Client: The target is a TusA family sulfurtransferase: MQIFDLKTTRCPEAMIYVRRALSSAISDNFKGDLQLRTIEQSMKRDLPYYLAQLEHSDVKLISAITSPLEESVKERWLEDAEAIEDDLLNIDEQIIFNIKFS

The starting design is an antibody Fv: VH: QVQLVQSGAEVRKPGASVTVSCKTSGYTRTDLSIVWVRQAPGQGLEWMGVIRPRRNTTYFAQKFKGRVTLTRDTSTSTVFMELSSLRSDDTAIYYCARYGTLPLRFGSTVALVFWGQGTLVTVSS VL: DIVMTQSPLSLPVTPGEAASISCRSSQSLLSSLGYTLLDWYLQKPGQSPQLLIYLVSNRATGVPHRFSGSGSGTEFTLKISRVEAEDVGVYYCMQDVKTGTFGQGTKVEIK

In silico complex, binder last:
Amino acid sequence: MQIFDLKTTRCPEAMIYVRRALSSAISDNFKGDLQLRTIEQSMKRDLPYYLAQLEHSDVKLISAITSPLEESVKERWLEDAEAIEDDLLNIDEQIIFNIKFS
Amino acid sequence: QVQLVQSGAEVRKPGASVTVSCKTSGYTRTDLSIVWVRQAPGQGLEWMGVIRPRRNTTYFAQKFKGRVTLTRDTSTSTVFMELSSLRSDDTAIYYCARYGTLPLRFGSTVALVFWGQGTLVTVSS
Amino acid sequence: DIVMTQSPLSLPVTPGEAASISCRSSQSLLSSLGYTLLDWYLQKPGQSPQLLIYLVSNRATGVPHRFSGSGSGTEFTLKISRVEAEDVGVYYCMQDVKTGTFGQGTKVEIK
């Protein structure tokens, strides 16, 4: 299983990065499971819509689950300078998308 | 373009302390973690400890707890490693290394991309 | 601390031959975030270490494609498909779960 953790990245950049990575994976004939993680709530609609509009039936959204964003994860992002505190203000949840490349 | 420049060689007697500095040049606004690694003559690499950015949280290999202190001076982009209660088997080259960002198929990660030139510390009676 | 064990410790090779280096950890290197935190470093004679492979199988910038990494859990392998003279040096695996640990190193020499 591969991980795509967008961390604190927001749209429009989040969906730009996602489209680039998925297009590259399709072009390279990647097979397997991908777990995509984001705090960007607009992706609840944007990612499924994008996947539905793809012409490649071999790429499918399996699930989209909202889960708590653990404080230990936030602390690691701040500690590793992946985020600043303003990026995490009032952020308590993340969305986990499971995508299968058949 | 990021470079780590370490202070010069040191000679100490057993029981003393030594401090080695590691300055980041090629400047970035965001510091990443700095790791200290040593290598005794003819031996392998030995991970000593890490100092994290922002809060300067430190973690050490069990062998070095209580003898190593890591500090940071953000105004000069310099990290300091102090090793106390020196013994002759502390004779080694001491490296600092800094995390850098690396691409993945999906997203990015970090690993020790940048390494200092090494500092020889000799402990002899 | 996690123990990293490399094999072999000395690896003389003829130029153009393949080389294979094993690394085993005392516990799984799979993090709670799903990444396997194993890197490979090369220290050429008289130089500082340099990153070679990160997260098991990703080549660092400028690393030739003759280098490949694989493995999972506690067992990992670095392969060099066709050894060249510039590949001499000591290869180290390193785990990076919380505190780091290097393997003992594998010295690759041209025979």

Where do they meet?

Consultant: The structures and outcomes I describe are computed, so they are plausible predictions that no measurement has verified. Numbering runs sequentially along each chain; antibody residues are marked heavy or light, and all others are the target's.

In CDR-H3, heavy F106 nestles among Q2, F4, A21, A25, F30 and L34, while heavy R105 pairs with D28. CDR-H2 faces an acidic stretch containing E79, D80 and E85. CDR-L1 meets I3, R37 and V73.

Client: Suppose I claim that heavy R54M with light Y35H binds better than the start. Do you agree?

Consultant: I disagree; predicted binding is far worse. Heavy R54 originally rests against I84 and light Y35 against I3, but this candidate has no reliable placement, so neither mutation can be singled out.

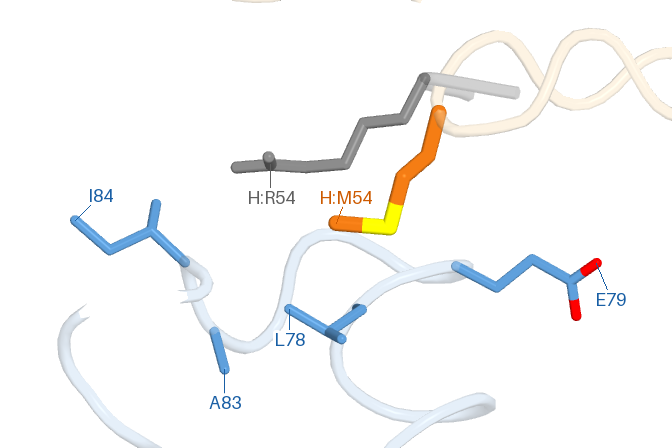
Heavy R54M overlaid on the earlier pose near L78, E79 and I84, with the old side chain gray, the new one orange and target residues blue. Dashes in these pictures mark polar contacts in a single prediction; the text counts only contacts that most of the models share.

Client: Could heavy R54L, heavy Y59I and heavy G107W cost the binder some grip?

Consultant: Yes, the modelled grip loosens greatly. Beforehand, heavy R54 contacts I84, heavy Y59 grazes E79 and heavy G107 grazes F4. The new pose is uncertain. Losing a positive charge near acidic residues could hurt, as could replacing glycine with a bulky ring.

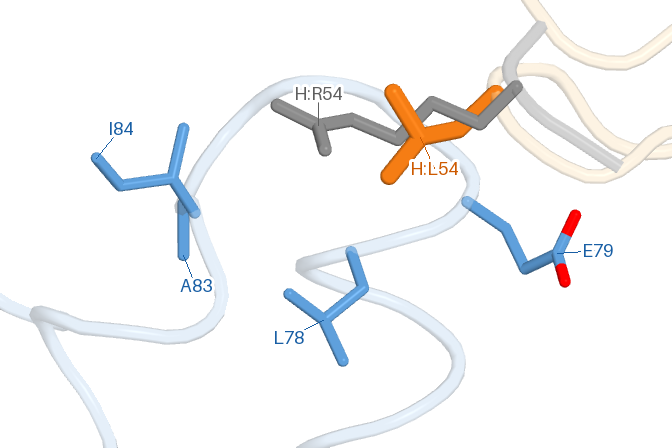
Heavy R54L with target L78, E79, A83 and I84.

Client: How should light Y35W rank against the start?

Consultant: About level in predicted binding. Either ring lies against I3, suggesting that the larger one adds little useful contact. The start remains the best design so far.

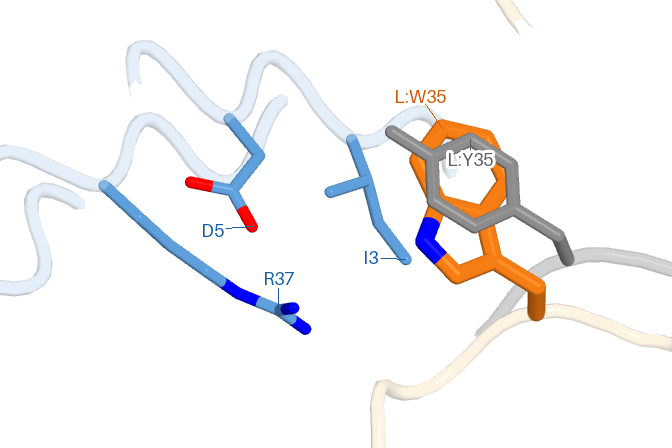
Light Y35W with target I3, D5 and R37.

Client: Do light L37Y and light V97L leave affinity unchanged?

Consultant: No, predicted affinity increases. Neither original residue has a stable contact. Now light Y37 packs against R76, and light L97, in CDR-L3, makes a backbone hydrogen bond to it. An aromatic ring suits arginine's flat charged group, though either mutation could be responsible.

The heavy chain gains contacts with K7, D80 and A81, while heavy R52 and heavy P53 let go of D80. Both mutations carry forward.

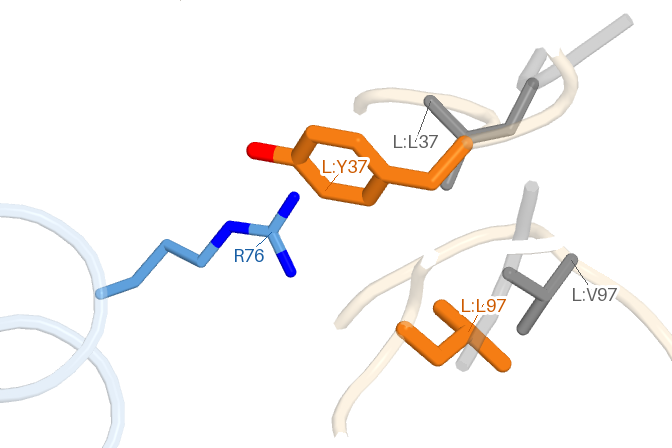
Light L37Y and light V97L with target R76.

Client: Imagine that new design with only heavy F106I added. How does its affinity compare?

Consultant: It is predicted to be far lower. Phenylalanine fills the mostly hydrophobic patch around F4, F30 and L34, and with isoleucine no dependable pose emerges. I infer that the patch needs the ring's size and flatness as well as its hydrophobicity.

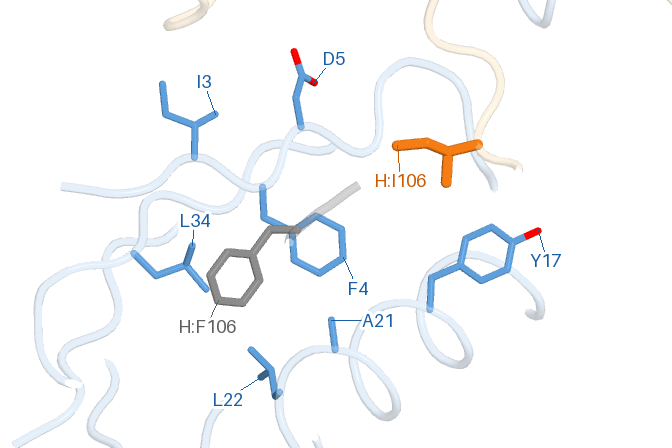
Heavy F106I overlaid on the earlier pose near target F4, A21 and L34.

Client: What would you expect heavy R105H and light D96Q to do to binding?

Consultant: I expect them to weaken it. Heavy R105 loses its salt bridge to D28, and the shorter, mostly neutral histidine only brushes Q2 and F30. The backbone hydrogen bonds from light D96 to R76 and heavy S108 to K7 also go, so both mutations may contribute.

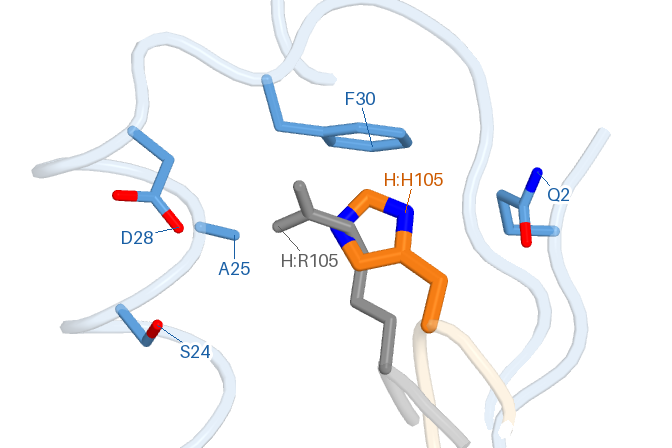
Heavy R105H with target Q2, D28 and F30.

Client: Would you agree that heavy R55Y binds better than the best design so far?

Consultant: Yes, it is predicted to bind better. This CDR-H2 position trades a salt bridge with E85 for a hydrogen bond and packing against it. Tyrosine may suit the spot by offering a polar tip and a broad surface together.

Heavy D31 also replaces heavy L32 against A81, heavy R105 gains packing with F30, and light S32 makes a backbone hydrogen bond to R37. The mutation is kept.

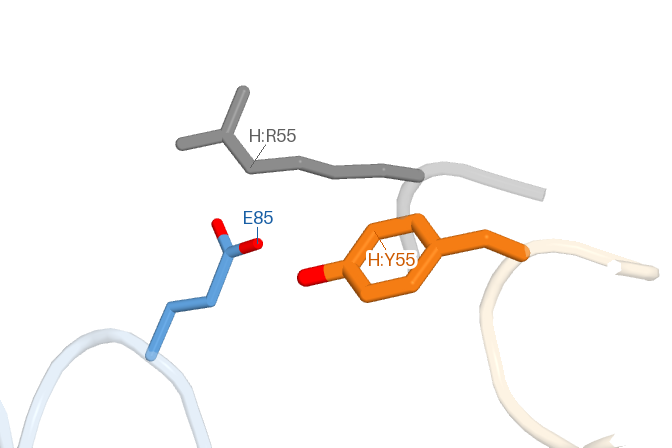
Heavy R55Y with target E85.

Client: Could heavy R105I with light S32N loosen the grip?

Consultant: Yes, the predicted grip is much looser. Heavy R105 holds D28 and F30 beforehand, and light S32 bonds to R37 and S72. The candidate cannot be placed with confidence. Isoleucine cannot form a salt bridge, but its effect is entangled with the asparagine's.

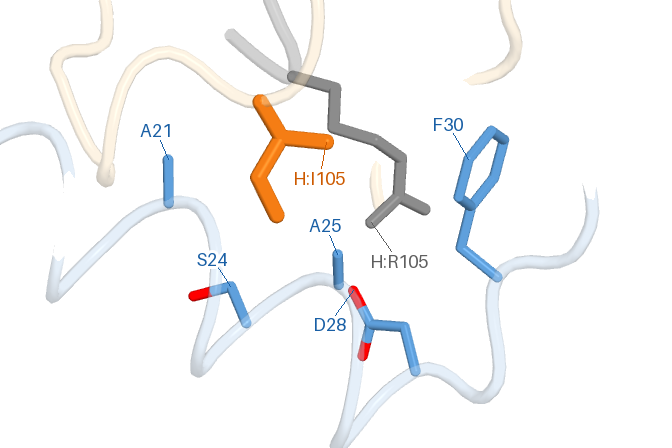
Heavy R105I with target A25, D28 and F30.

Client: Where does light L33D rank?

Consultant: Below the best design so far in predicted binding. Aspartate keeps the backbone hydrogen bond to R37 but loses leucine's packing against V73 and R76. A short, charged side chain probably covers that surface poorly. Heavy-chain packing against A81 and E85 slips too.

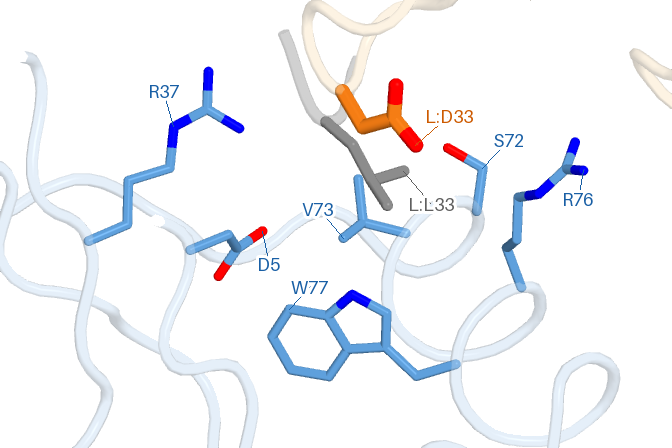
Light L33D with target R37, V73 and R76.

Client: Is affinity intact after heavy F106M, heavy S108N and light D96N?

Consultant: No, computed affinity drops sharply. The original residues engage the hydrophobic patch, K7 and R76, respectively, and their replacements yield no trustworthy pose. Losing the ring fits the heavy F106I result, but the other mutations may matter too.

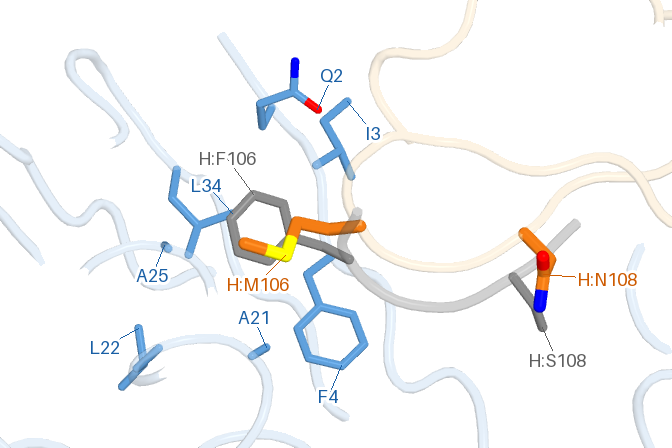
Heavy F106M and heavy S108N with target F4, A21, A25 and L34.

Client: Picture a version with heavy R54Y, heavy R105V and light L33R. How does it compare?

Consultant: Its predicted affinity is far lower. The mutations affect contacts with I84, with D28 and F30, and with R37, V73 and R76. The new geometry is unresolved, so repulsion between light R33 and the target's arginines is only one possibility.

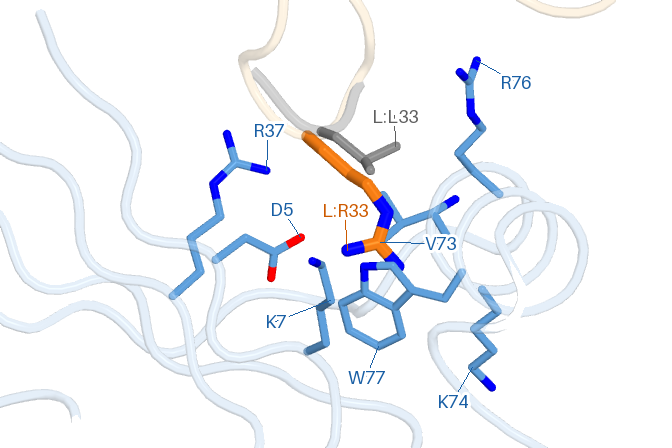
Light L33R overlaid on the earlier pose near target R37, V73 and R76.

Client: What, if anything, should heavy D31V do to binding?

Consultant: It is expected to weaken it. In CDR-H1, aspartate sits against A81, which valine hardly reaches. Heavy R29 loses its hydrogen bond to the A81 backbone, and heavy Y55 and light S32 each lose a contact. Heavy L32 and heavy R54 gain contacts, apparently without compensating. The aspartate may help position its loop.

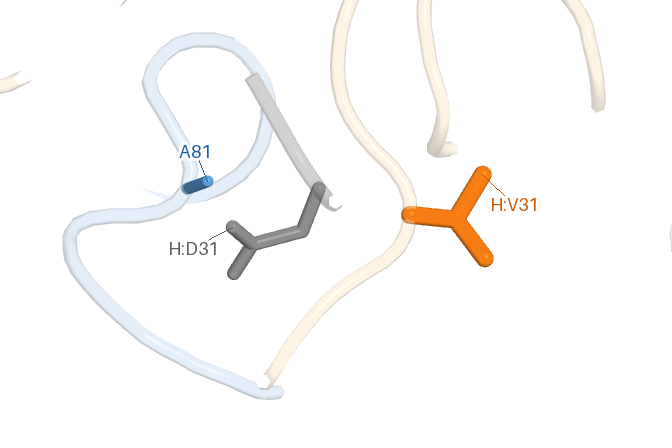
Heavy D31V with target A81.

Client: Say I claim light L33G with light G34L makes a better binder. Agree or disagree?

Consultant: Disagree; modelled binding is worse. The leucine effectively moves one place along, where it meets R37 and V73. However, light G33 lacks the packing against R76, and both it and light S32 lose their backbone hydrogen bonds to R37. Moving the glycine may reshape the loop, outweighing new contacts from heavy R54.

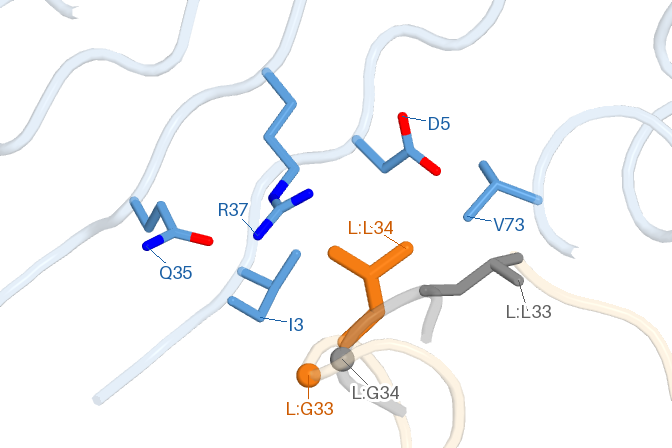
Light L33G and light G34L near target I3, R37 and V73, with the old binder overlaid on the new pose.

Client: Might light L33F cost some grip?

Consultant: Yes, the computed grip loosens. Phenylalanine retains leucine's contacts with R37, V73 and R76, so these do not explain it. Its bulk may disturb its neighbours: light S32 loses its bonds to R37 and S72, and light Y35 comes away from D5.

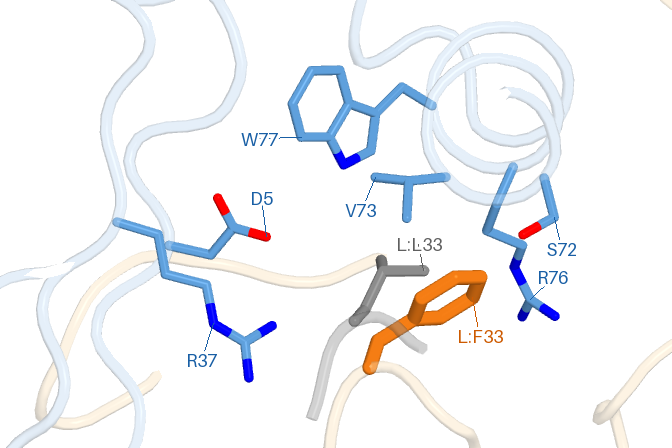
Light L33F with target D5, R37, S72, V73 and R76.

Client: How would you rank light L33M with light Y37A?

Consultant: Far below the best design so far, by prediction. Methionine retains R37 and V73, but neither mutated position packs against R76 any longer. Heavy R52 also comes close to R76, bringing like charges together, and contacts with A81 and E85 are lost. Uncovering R76 is a plausible cause.

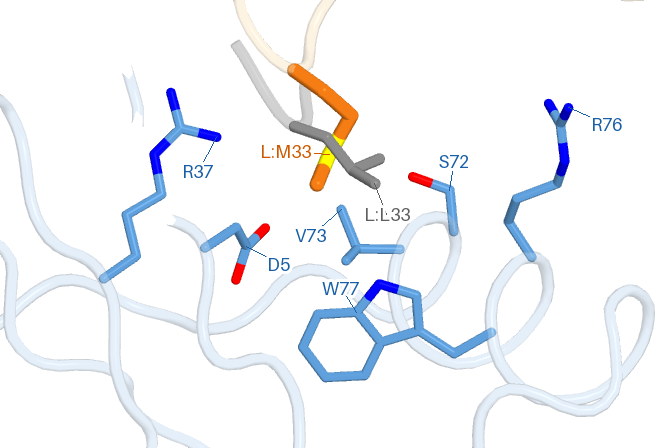
Light L33M with target R37, V73 and R76.

Client: Do heavy P53R, heavy T58K and light L33D leave affinity as it is?

Consultant: No, predicted affinity rises, and the pose shifts. Heavy P53 has no lasting contact, whereas arginine there packs against L78 and hydrogen-bonds to the backbones of L78, D80 and A83. Heavy position 58 has no stable contact either way. Light D33 again keeps only its bond to R37.

Heavy S33 gains a bond to E79, and heavy R52 moves its packing from E79 to E75. Since light L33D alone is unfavorable, heavy R53 donating hydrogen bonds to backbone carbonyls is a plausible explanation, but no candidate isolates it. All three mutations carry forward.

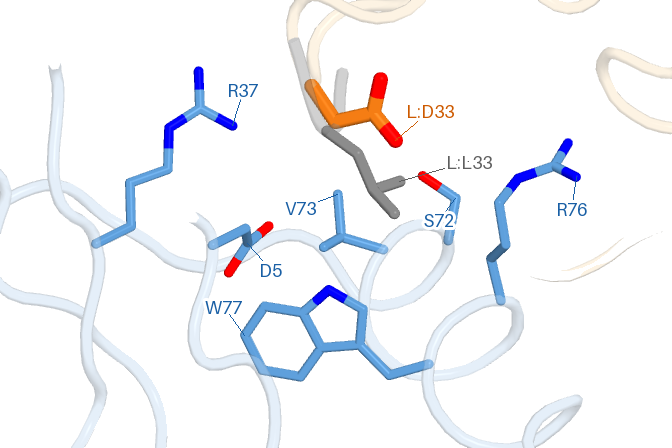
Light L33D with target R37, S72, V73 and R76.

Client: Imagine adding light Y35W and light D96Y to that design. How does affinity compare?

Consultant: It is modelled as far lower. Light W35 maintains the contact with I3, but light Y96 merely skims R76, losing the backbone hydrogen bond. Heavy R52 also loses its salt bridge to E75. Light Y35W is about neutral in the starting design, which points toward light D96Y, although the background differs.

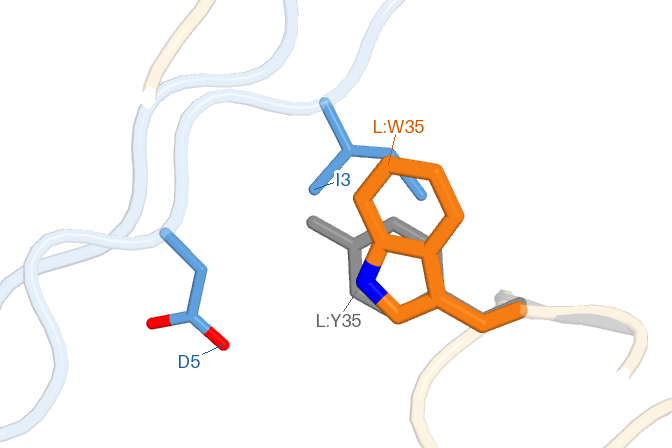
Light Y35W with target I3 and D5.

Client: What do you expect heavy R29S to do to binding strength?

Consultant: Probably nothing; predicted binding is about the same. Serine gives up arginine's packing against A81, while heavy R54 gains packing with E85 and heavy F106 with A21. The lost contact seems dispensable or offset. The mutation is not kept.

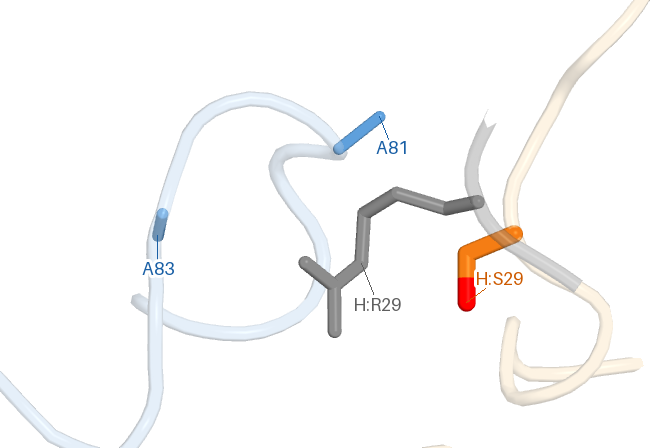
Heavy R29S with target A81 and A83.

Client: Which design ranks highest overall?

Consultant: The one carrying heavy P53R, heavy R55Y, heavy T58K, light L33D, light L37Y and light V97L. It has a confidently modelled interface and is predicted to bind far better than the start.

Its sequence is: VH: QVQLVQSGAEVRKPGASVTVSCKTSGYTRTDLSIVWVRQAPGQGLEWMGVIRRRYNTKYFAQKFKGRVTLTRDTSTSTVFMELSSLRSDDTAIYYCARYGTLPLRFGSTVALVFWGQGTLVTVSS VL: DIVMTQSPLSLPVTPGEAASISCRSSQSLLSSDGYTYLDWYLQKPGQSPQLLIYLVSNRATGVPHRFSGSGSGTEFTLKISRVEAEDVGVYYCMQDLKTGTFGQGTKVEIK

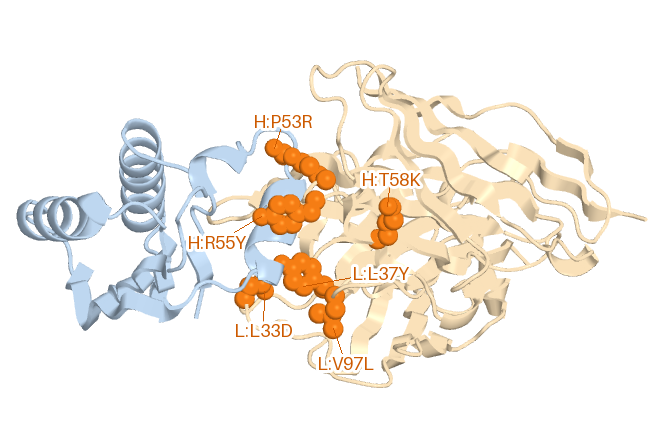
The whole final complex, with the target pale blue, the binder pale orange and side chains that differ from the start as orange spheres.

Client: What does this target want from a binder?

Consultant: The predictions favor three anchors. The first is phenylalanine at heavy 106 in the hydrophobic patch, with arginine at heavy 105 beside F30. The second surrounds R76, with tyrosine at light 37 and backbone hydrogen bonds from light D96 and light L97.

The third is a CDR-H2 rich in positive charge and hydrogen-bond donors. Heavy R52 pairs with E75 and E79, heavy R54 pairs with E71 and E85, and heavy R53 reaches the target backbone. Tyrosine is favored at heavy 55, although its E85 contact does not persist in the final pose.

The predictions argue against losing the ring at heavy 106, placing valine at heavy 31, or changing light L33 alone to aspartate or phenylalanine. Replacing heavy R54, heavy R105, light Y37 or light D96 also looks costly, though that evidence comes only from combined mutations.